Client: The target is cystathionine beta-lyase from the Terrabacteria group, possibly a single domain: MTLDPFDSWLLLRSLKTLAVRMERHTSNAKYVAACLKKLPQVQKVLYPGVGGMISFYLQNMDQVDRLFKHLKIISFAESLGGVESLLTIPSLQTHSDMAKEDRLKLGITDELLRLSTGLENPEDLANDLTQALGD

The starting minibinder is: QLSPEDRRSVREVRQVMRRDEYPSPAEARRKIRAILERAGLADPFGYGLEIVQRYLRMAIADFPDASDEELEQVAEAAIEEARAMQRAMREQQ

The two are predicted to dock like this:
């Protein structure tokens, strides 16, 4: 059985769109990671130079709380799909079922955050993080 | 290039993964980690897991009638990005 033209068109469009999305996530992540490295509230940034995912440590839990309260564009994640930027806390989410001792050996502290950068304007994303962490 | 075992695992992940659920169910996460491990990607920090989850959720949401082969191609693309990220992380150390 062969795919009809409509099904083939949908496949090609969807796969190409996904690839373009991931390239844009990467360019945005590069920009935002560079900005995060300049913020005194950010202890350390782990970004490998590819992909749309940034890991970073805040200086303390008070800074984590400030992000929760003051971010306006970036959302704490309830879904990984879509185009929006999502912030997660691995110790509470993807690694929550790992013993704390084991998480700490991997460097997954409570101050570690992970940002999946979306397709928003990267300057707006950086400004959102900066204003949320403010004085 | 997924092995036959990894191809089956990708199809099983689709059966348990939901677009609107984060983190993915523990079963899905275990299968994804096993796929990454068999591909030679040490992923204790979770980058590979997040990449594969993001790709598969986008594919499932945007193309719900995708064939098994189409979903497997998306998973291969995600694994290649995870491999590129692992390589880049090693070079930064």
């Amino acid at each position: 059985m062969t795919l009809d033209p409509f099904d083939s068109w949908l496949l090609l469009r969807s796969l190409k769109t996904l690839a373009v999305r991931m390239e844009r996530h990467t360019s945005n992540a590069k920009y935002v990671a560079a900005c995060l490295k300049k913020l005194p509230q950010v202890q350390k940034v782990l970004y490998p130079g590819v992909g749309g995912m940034i890991s970073f440590y805040l200086q303390n839990m008070d800074q984590v709380d400030r992000l929760f309260k003051h971010l306006k564009i970036i959302s704490f994640a309830e879904s990984l799909g879509g185009v929006e930027s999502l912030l997660t806390i691995p110790s509470l989410q993807t690694h929550s079922d790992m013993a704390k001792e084991d998480r700490l050996k991997l460097g997954i502290t409570d101050e570690l955050l992970r940002l999946s950068t979306g397709l928003e304007n990267p300057e707006d994303l950086a400004n959102d993080l900066t204003q949320a962490l403010g004085d | 290039q997924l092995s036959p075992e990894d191809r089956r695992s990708v199809r099983e992940v689709r059966q348990v993964m939901r677009r609107d659920e984060y983190p993915s169910p523990a079963e899905a996460r275990r299968k994804i980690r096993a796929i990454l491990e068999r591909a030679g990607l040490a992923d204790p920090f979770g980058y590979g897991l997040e990449i594969v989850q993001r790709y598969l959720r986008m594919a499932i949401a945007d193309f719900p009638d995708a064939s098994d082969e189409e979903l497997e191609q998306v998973a291969e693309a995600a694994i290649e990005e995870a491999r590129a990220m692992q390589r880049a992380m090693r070079e930064q150390q």

Where do they meet?

Consultant: Binder helices 3 and 4 and a nearby loop cover the target's helical residues L18, R21 and M22, its strand residues M53, R114 and S116, and its loop around P48. All structures and outcomes here are computed rather than measured, by predicting each complex and assessing its interface.

Client: What happens with the binder replacements M17L, F45W and D62F?

Consultant: M17 has no stable contact, loop residue F45 rests against target L46, S55, I108, L112 and R114, and D62 forms a salt bridge with target R21. Predicted binding is essentially unchanged, so the starting design stays. W45 keeps a backbone hydrogen bond to target R114 and leans on L106. F62 meets target R21, V83 and L119, perhaps offsetting the lost charge pair.

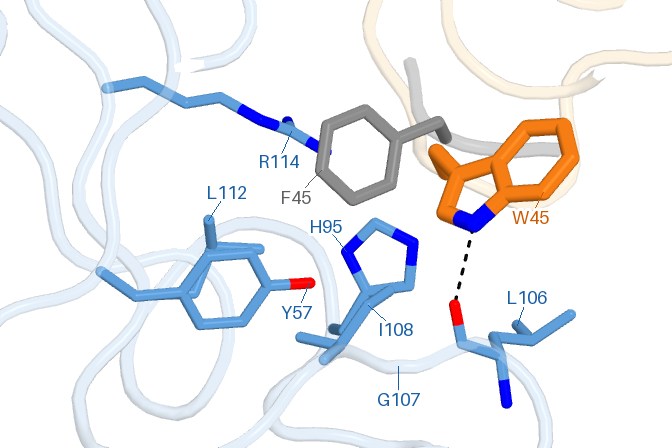
F45W is shown with the old side chain gray, the new one orange and target residues, including L106 and R114, blue. The close-ups each come from a single predicted structure, whose polar contacts are dashed; the text follows the consensus of the predictions, so the two can differ.

Client: And E50Q with Y55V, in helix 3?

Consultant: E50 lies against target M53 and R114, and Y55 against target L18 and M22. The modelled interface deteriorates sharply. No reliable pose emerges, so any cost of losing the charge or the ring is conjecture.

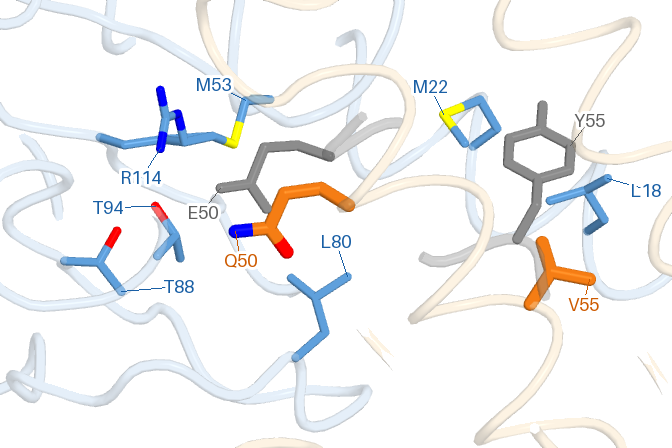
E50Q and Y55V appear with target L18, M22, M53 and R114.

Client: What about Y47K, Y55Q and R57P in that helix?

Consultant: Binder Y47 hydrogen-bonds to target L46 and S55 and touches M53, Y55 covers target L18 and M22, and R57 meets target L80. This design is predicted to weaken binding greatly. Its placement is uncertain; proline may disrupt the helix, and two aromatic rings are gone too.

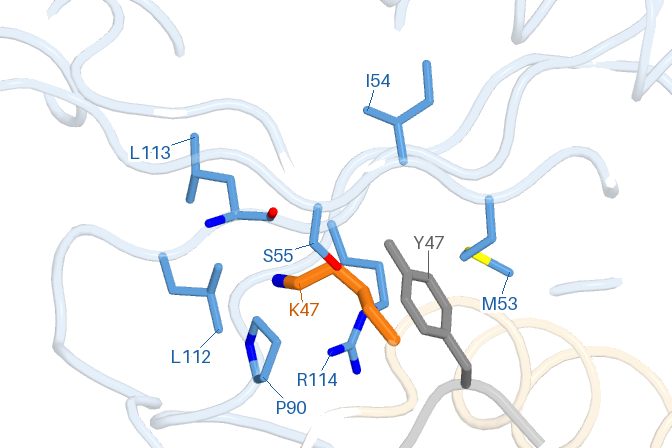
Y47K is overlaid on the earlier pose, near target M53 and S55.

Client: How do G46A and D62N fare?

Consultant: Loop residue G46 grazes target H95 and R114, while D62 pairs with target R21. Predicted binding falls steeply, with no trustworthy pose. Since the design containing D62F tolerates losing that charge, the loop may need glycine's flexibility, though neither replacement is isolated.

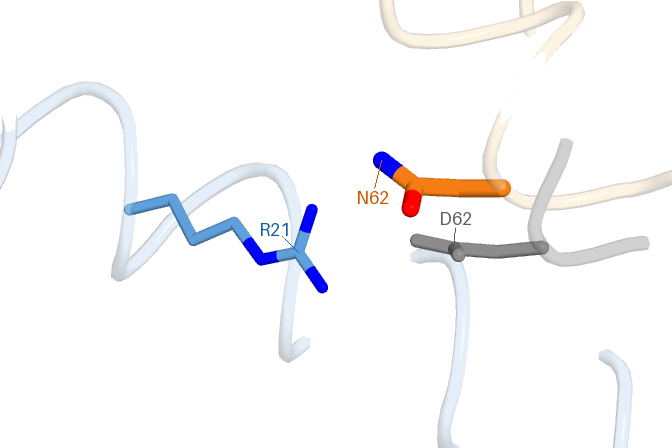
D62N is overlaid on the earlier pose beside target R21.

Client: What do R33N and E50S do?

Consultant: R33, in helix 2, hydrogen-bonds to the backbone of target T94, and E50 touches target M53 and R114. The modelled interface deteriorates. N33 has no lasting partner, and S50 hydrogen-bonds to target R114 but loses the packing, suggesting that reach matters.

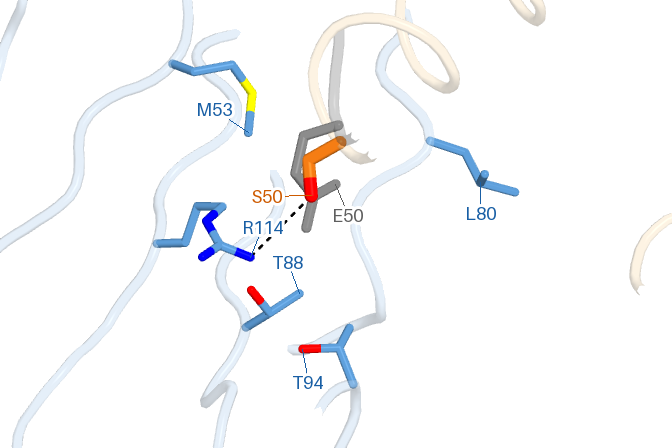
E50S is shown with target M53, T88 and R114.

Client: And F45Q with the helix 4 replacements V74I and A88Q?

Consultant: F45 sits among target residues including I108 and L112, V74 touches target L18, and A88 target P48. Together the replacements are predicted to strengthen binding, giving the best design so far. Q45 retains contact with target I108 and R114 and hydrogen-bonds to the L106 backbone. I74 spans target L18 and M22, and Q88 bonds to the backbone of target Y47. Both the new hydrogen bonds and the fuller hydrophobic packing may contribute.

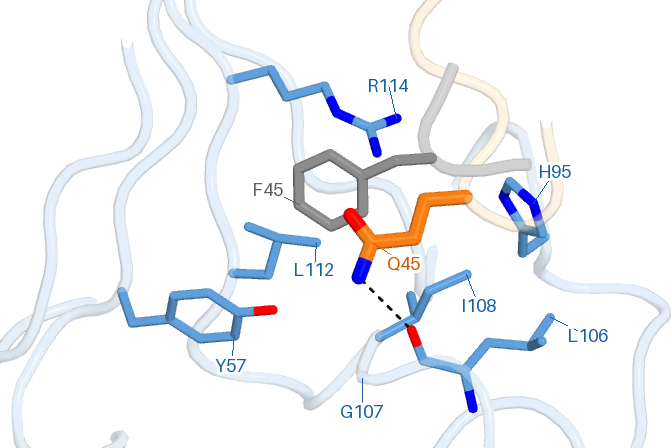
F45Q is shown with target L106, I108 and R114.

Client: Building on that, what about Q45E, R54Q and E81M?

Consultant: Q45 holds those contacts, R54 in helix 3 touches target S116, and E81 in helix 4 meets target V50 and G51 and bonds to the M53 backbone. Expected binding is much weaker. E45 loses its contacts, Q54 only brushes the surface, and M81 turns to target M22, which binder I74 releases. Glutamate's side chain cannot donate glutamine's hydrogen bond, which may be part of the cost.

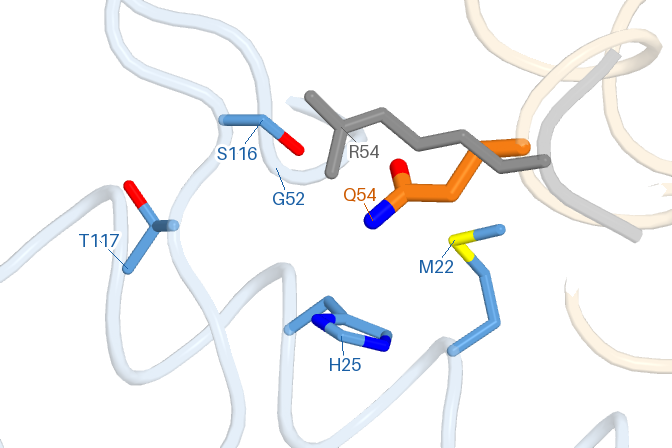
R54Q appears near target H25 and S116, with the old binder overlaid on the new pose.

Client: What follows from Y22E and E81S?

Consultant: Loop residue Y22 now rests on target E78 and T88, and E81 contacts target V50, G51 and M53. The modelled interface improves, and both replacements carry forward. E22 has no persistent contact, while S81 hydrogen-bonds to the backbone of target V50. Binder Q45 gains a bond to target Y57, and binder E50 one to target T88, so smaller side chains may let the binder settle better.

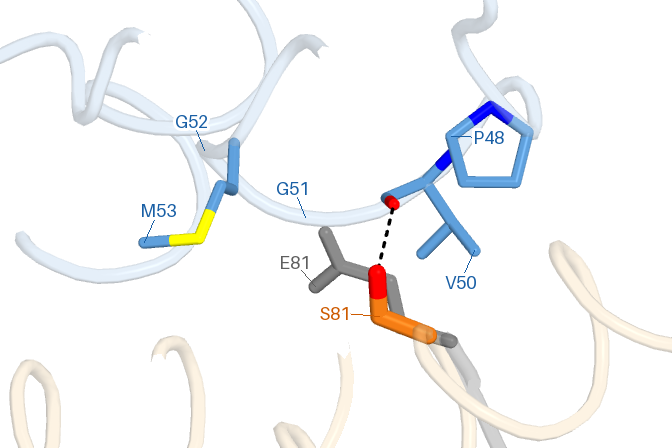
E81S is shown beside target V50, G51 and M53.

Client: How about Q45Y, E50Q and A84F?

Consultant: Q45 bonds to target Y57, L106 and R114; E50 bonds to target T88 and forms a salt bridge with R114; A84, in helix 4, touches target P48. Predicted binding drops substantially. The binder shifts: Y45 meets target M98, Q50 bonds to target Q93 and R114 without the charge pair, and F84 covers target Y47 and P48. Added bulk and lost charge could both unseat it.

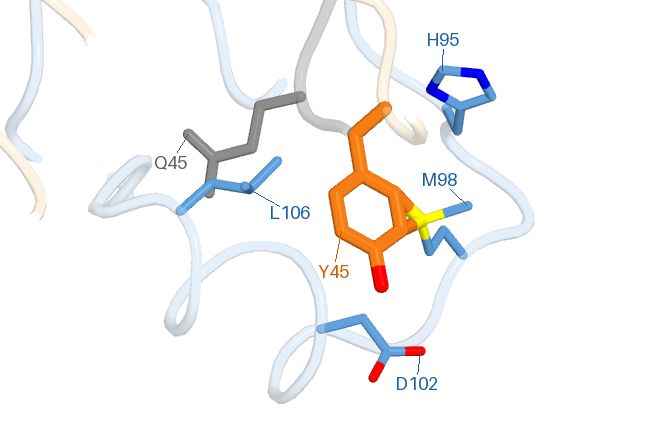
Q45Y appears near target M98 and L106, with the old binder overlaid on the new pose.

Client: And Q45L with I51L?

Consultant: Q45 has the same partners, and I51, in helix 3, lies against target M53. The modelled interface deteriorates markedly. L45 keeps target I108 and R114 but cannot form side-chain hydrogen bonds, while L51 moves to target M22. Either change could be responsible.

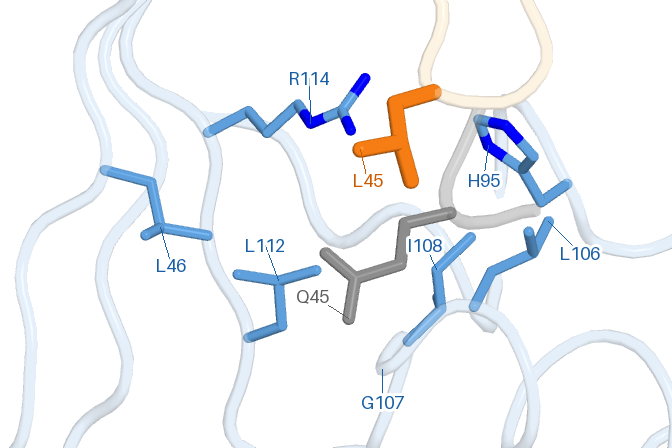
Q45L is shown with target L106, I108 and R114.

Client: What about Y47F, E50Y and F63W?

Consultant: Binder Y47 touches target P48, M53 and R114 and bonds to the M53 backbone. E50 engages target T88 and R114, and loop residue F63 covers target T17, L18 and R21. Binding is predicted to weaken severely. In a shifted pose, F47 keeps only target M53, Y50 touches target M53 and S116, and W63 loses target R21. Ring packing apparently cannot substitute for the lost polar contacts.

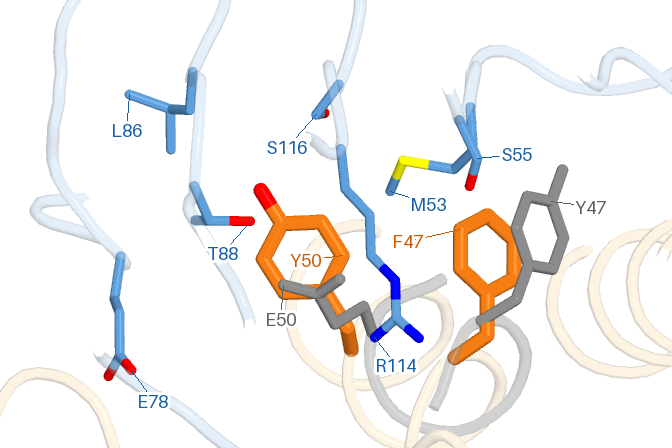
E50Y and Y47F appear with target M53, R114 and S116.

Client: How do I51V and R54H compare?

Consultant: I51 touches target M53, while R54 now hydrogen-bonds to target S116 and the backbones of G81 and E84. The modelled interface is far poorer. V51 still meets target M53, but H54 makes only that contact too. Histidine is probably too short to reproduce arginine's network.

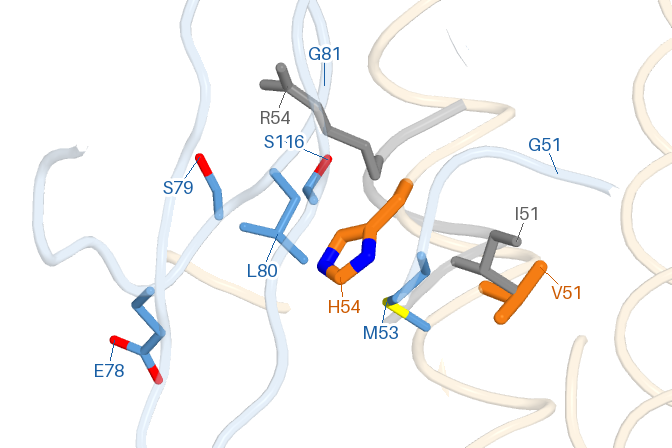
R54H and I51V appear with target M53, G81 and S116.

Client: And Q45N with A77Q?

Consultant: Q45 bridges target Y57 and L106, and A77 in helix 4 skims target M22. A large loss of binding is predicted. N45 bonds only to target R114, Q77 grazes target L15, and binder E50 loses its salt bridge. Asparagine keeps the amide but may lack the reach.

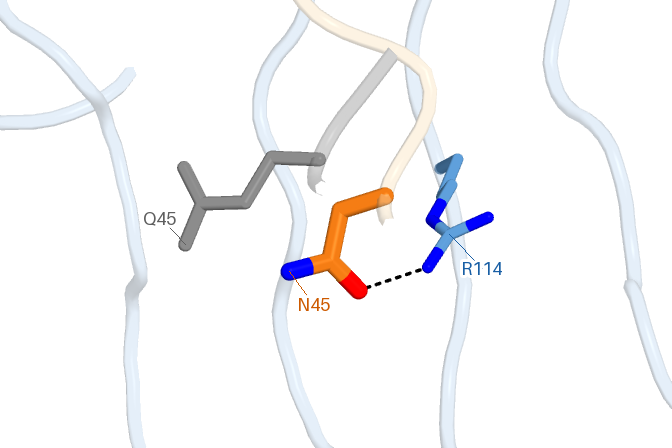
Q45N appears beside target R114, with the old binder overlaid on the new pose.

Client: What do L49V, R54K and F63L give?

Consultant: L49 in helix 3 has no regular partner, R54 holds its network, and F63 covers target T17, L18 and R21. Predicted binding weakens. V49 remains unengaged, K54 bonds to target H25, S116 and T117, and L63 retains only target L18. Lysine may replace arginine imperfectly, and leucine covers less than the ring.

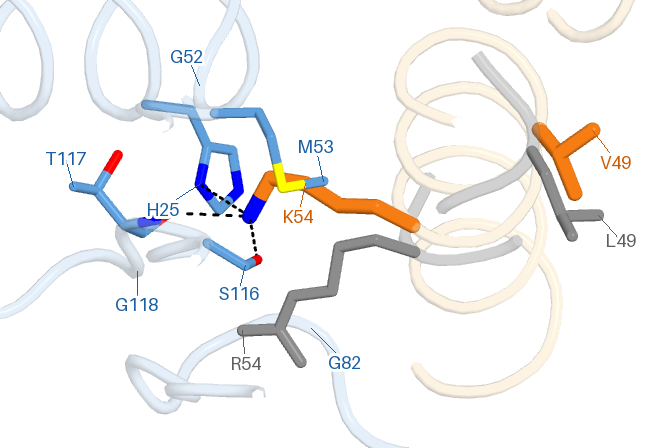
R54K and L49V appear with target H25, S116 and T117.

Client: What about A59I and F63Y?

Consultant: A59 in helix 3 makes no consistent contact, and F63 lies over target T17, L18 and R21. The modelled interface improves, making this the best design so far. I59 reaches target L18, while Y63 covers target K16, L18 and R21 and hydrogen-bonds to the L15 backbone. Extra hydrophobic contact and a hydroxyl on the retained ring plausibly both help.

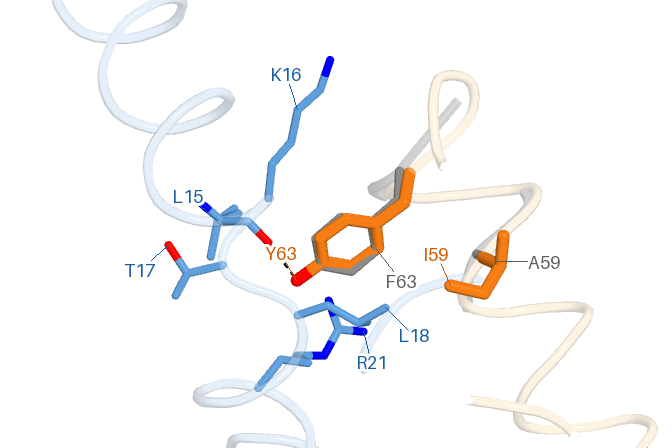
F63Y and A59I appear with target L15, K16, L18 and R21.

Client: From there, how do Q45N and E70A fare?

Consultant: Q45 now bonds to target G107 as well as Y57, L106 and R114, and E70 in helix 4 hardly reaches target L18. The pair is predicted to weaken binding greatly. There is no dependable pose to explain why, though the result echoes the other design containing Q45N.

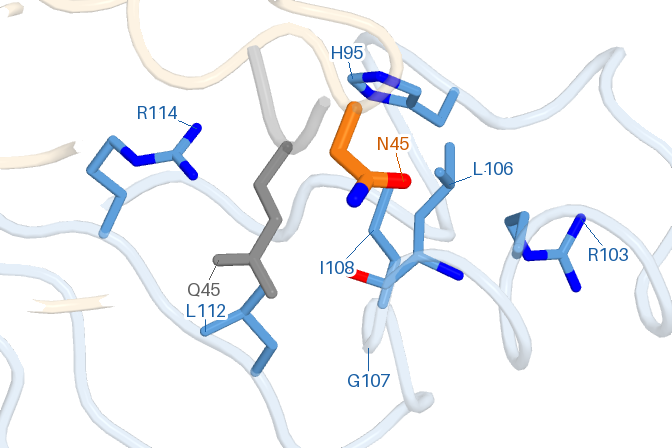
Q45N is overlaid on the earlier pose, near target L106, G107 and R114.

Client: And Q45E with I51L?

Consultant: Q45 holds those same bonds, and I51 touches target M53. The modelled interface deteriorates drastically, leaving the pose unresolved. A carboxylate would suit backbone carbonyls poorly, but I51L also appears in another much weaker model, so the cause remains open.

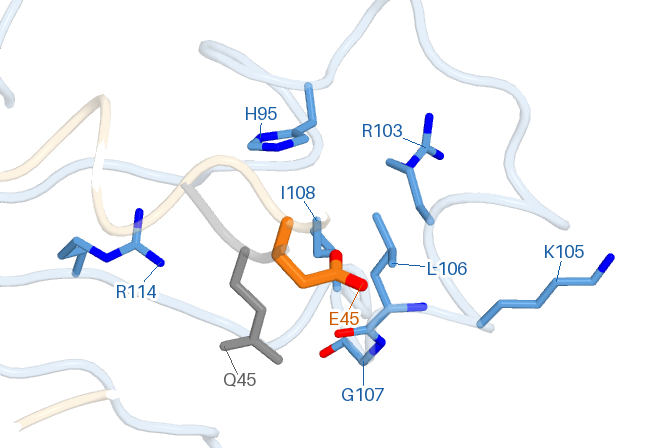
Q45E is overlaid on the earlier pose, near target L106, G107 and I108.

Client: Which design is best overall?

Consultant: The one carrying Y22E, F45Q, A59I, F63Y, V74I, E81S and A88Q. Its interface is confidently modelled, and its predicted binding is far stronger than the starting design's. Its sequence is: QLSPEDRRSVREVRQVMRRDEEPSPAEARRKIRAILERAGLADPQGYGLEIVQRYLRMIIADYPDASDEELEQIAEAAIESARAMQRQMREQQ

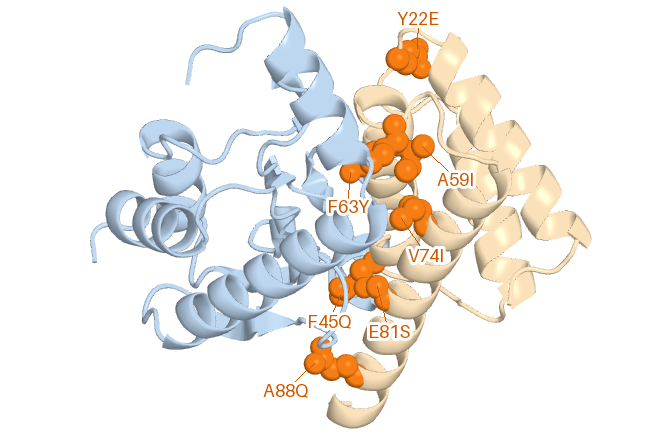
The final complex shows the target in pale blue, the binder in pale orange and the changed side chains as orange spheres.

Client: So what does this target want from a binder?

Consultant: The predictions favor a precise polar network beside a hydrophobic patch. The network uses glutamine at binder position 45 to reach target Y57, L106 and G107, tyrosine at 47 for the target M53 backbone, glutamate at 50 for target T88 and R114, and arginine at 54 for target S116 and nearby backbone.

Binder Y55, M58, I59, Y63 and I74 supply aromatic and aliphatic cover around target L18 and M22, with binder I51 on target M53 and binder D62 pairing with target R21. Along the target's P48 loop, binder S81 and Q88 bond to backbone while binder A84 and M85 provide packing.

The predictions disfavor designs that alter the length or chemistry of binder Q45, neutralize E50, shorten R54, remove the rings at 47, 55 or 63, replace G46 or I51, or put proline in helix 3. Because every design combines replacements, each single-position preference remains an inference.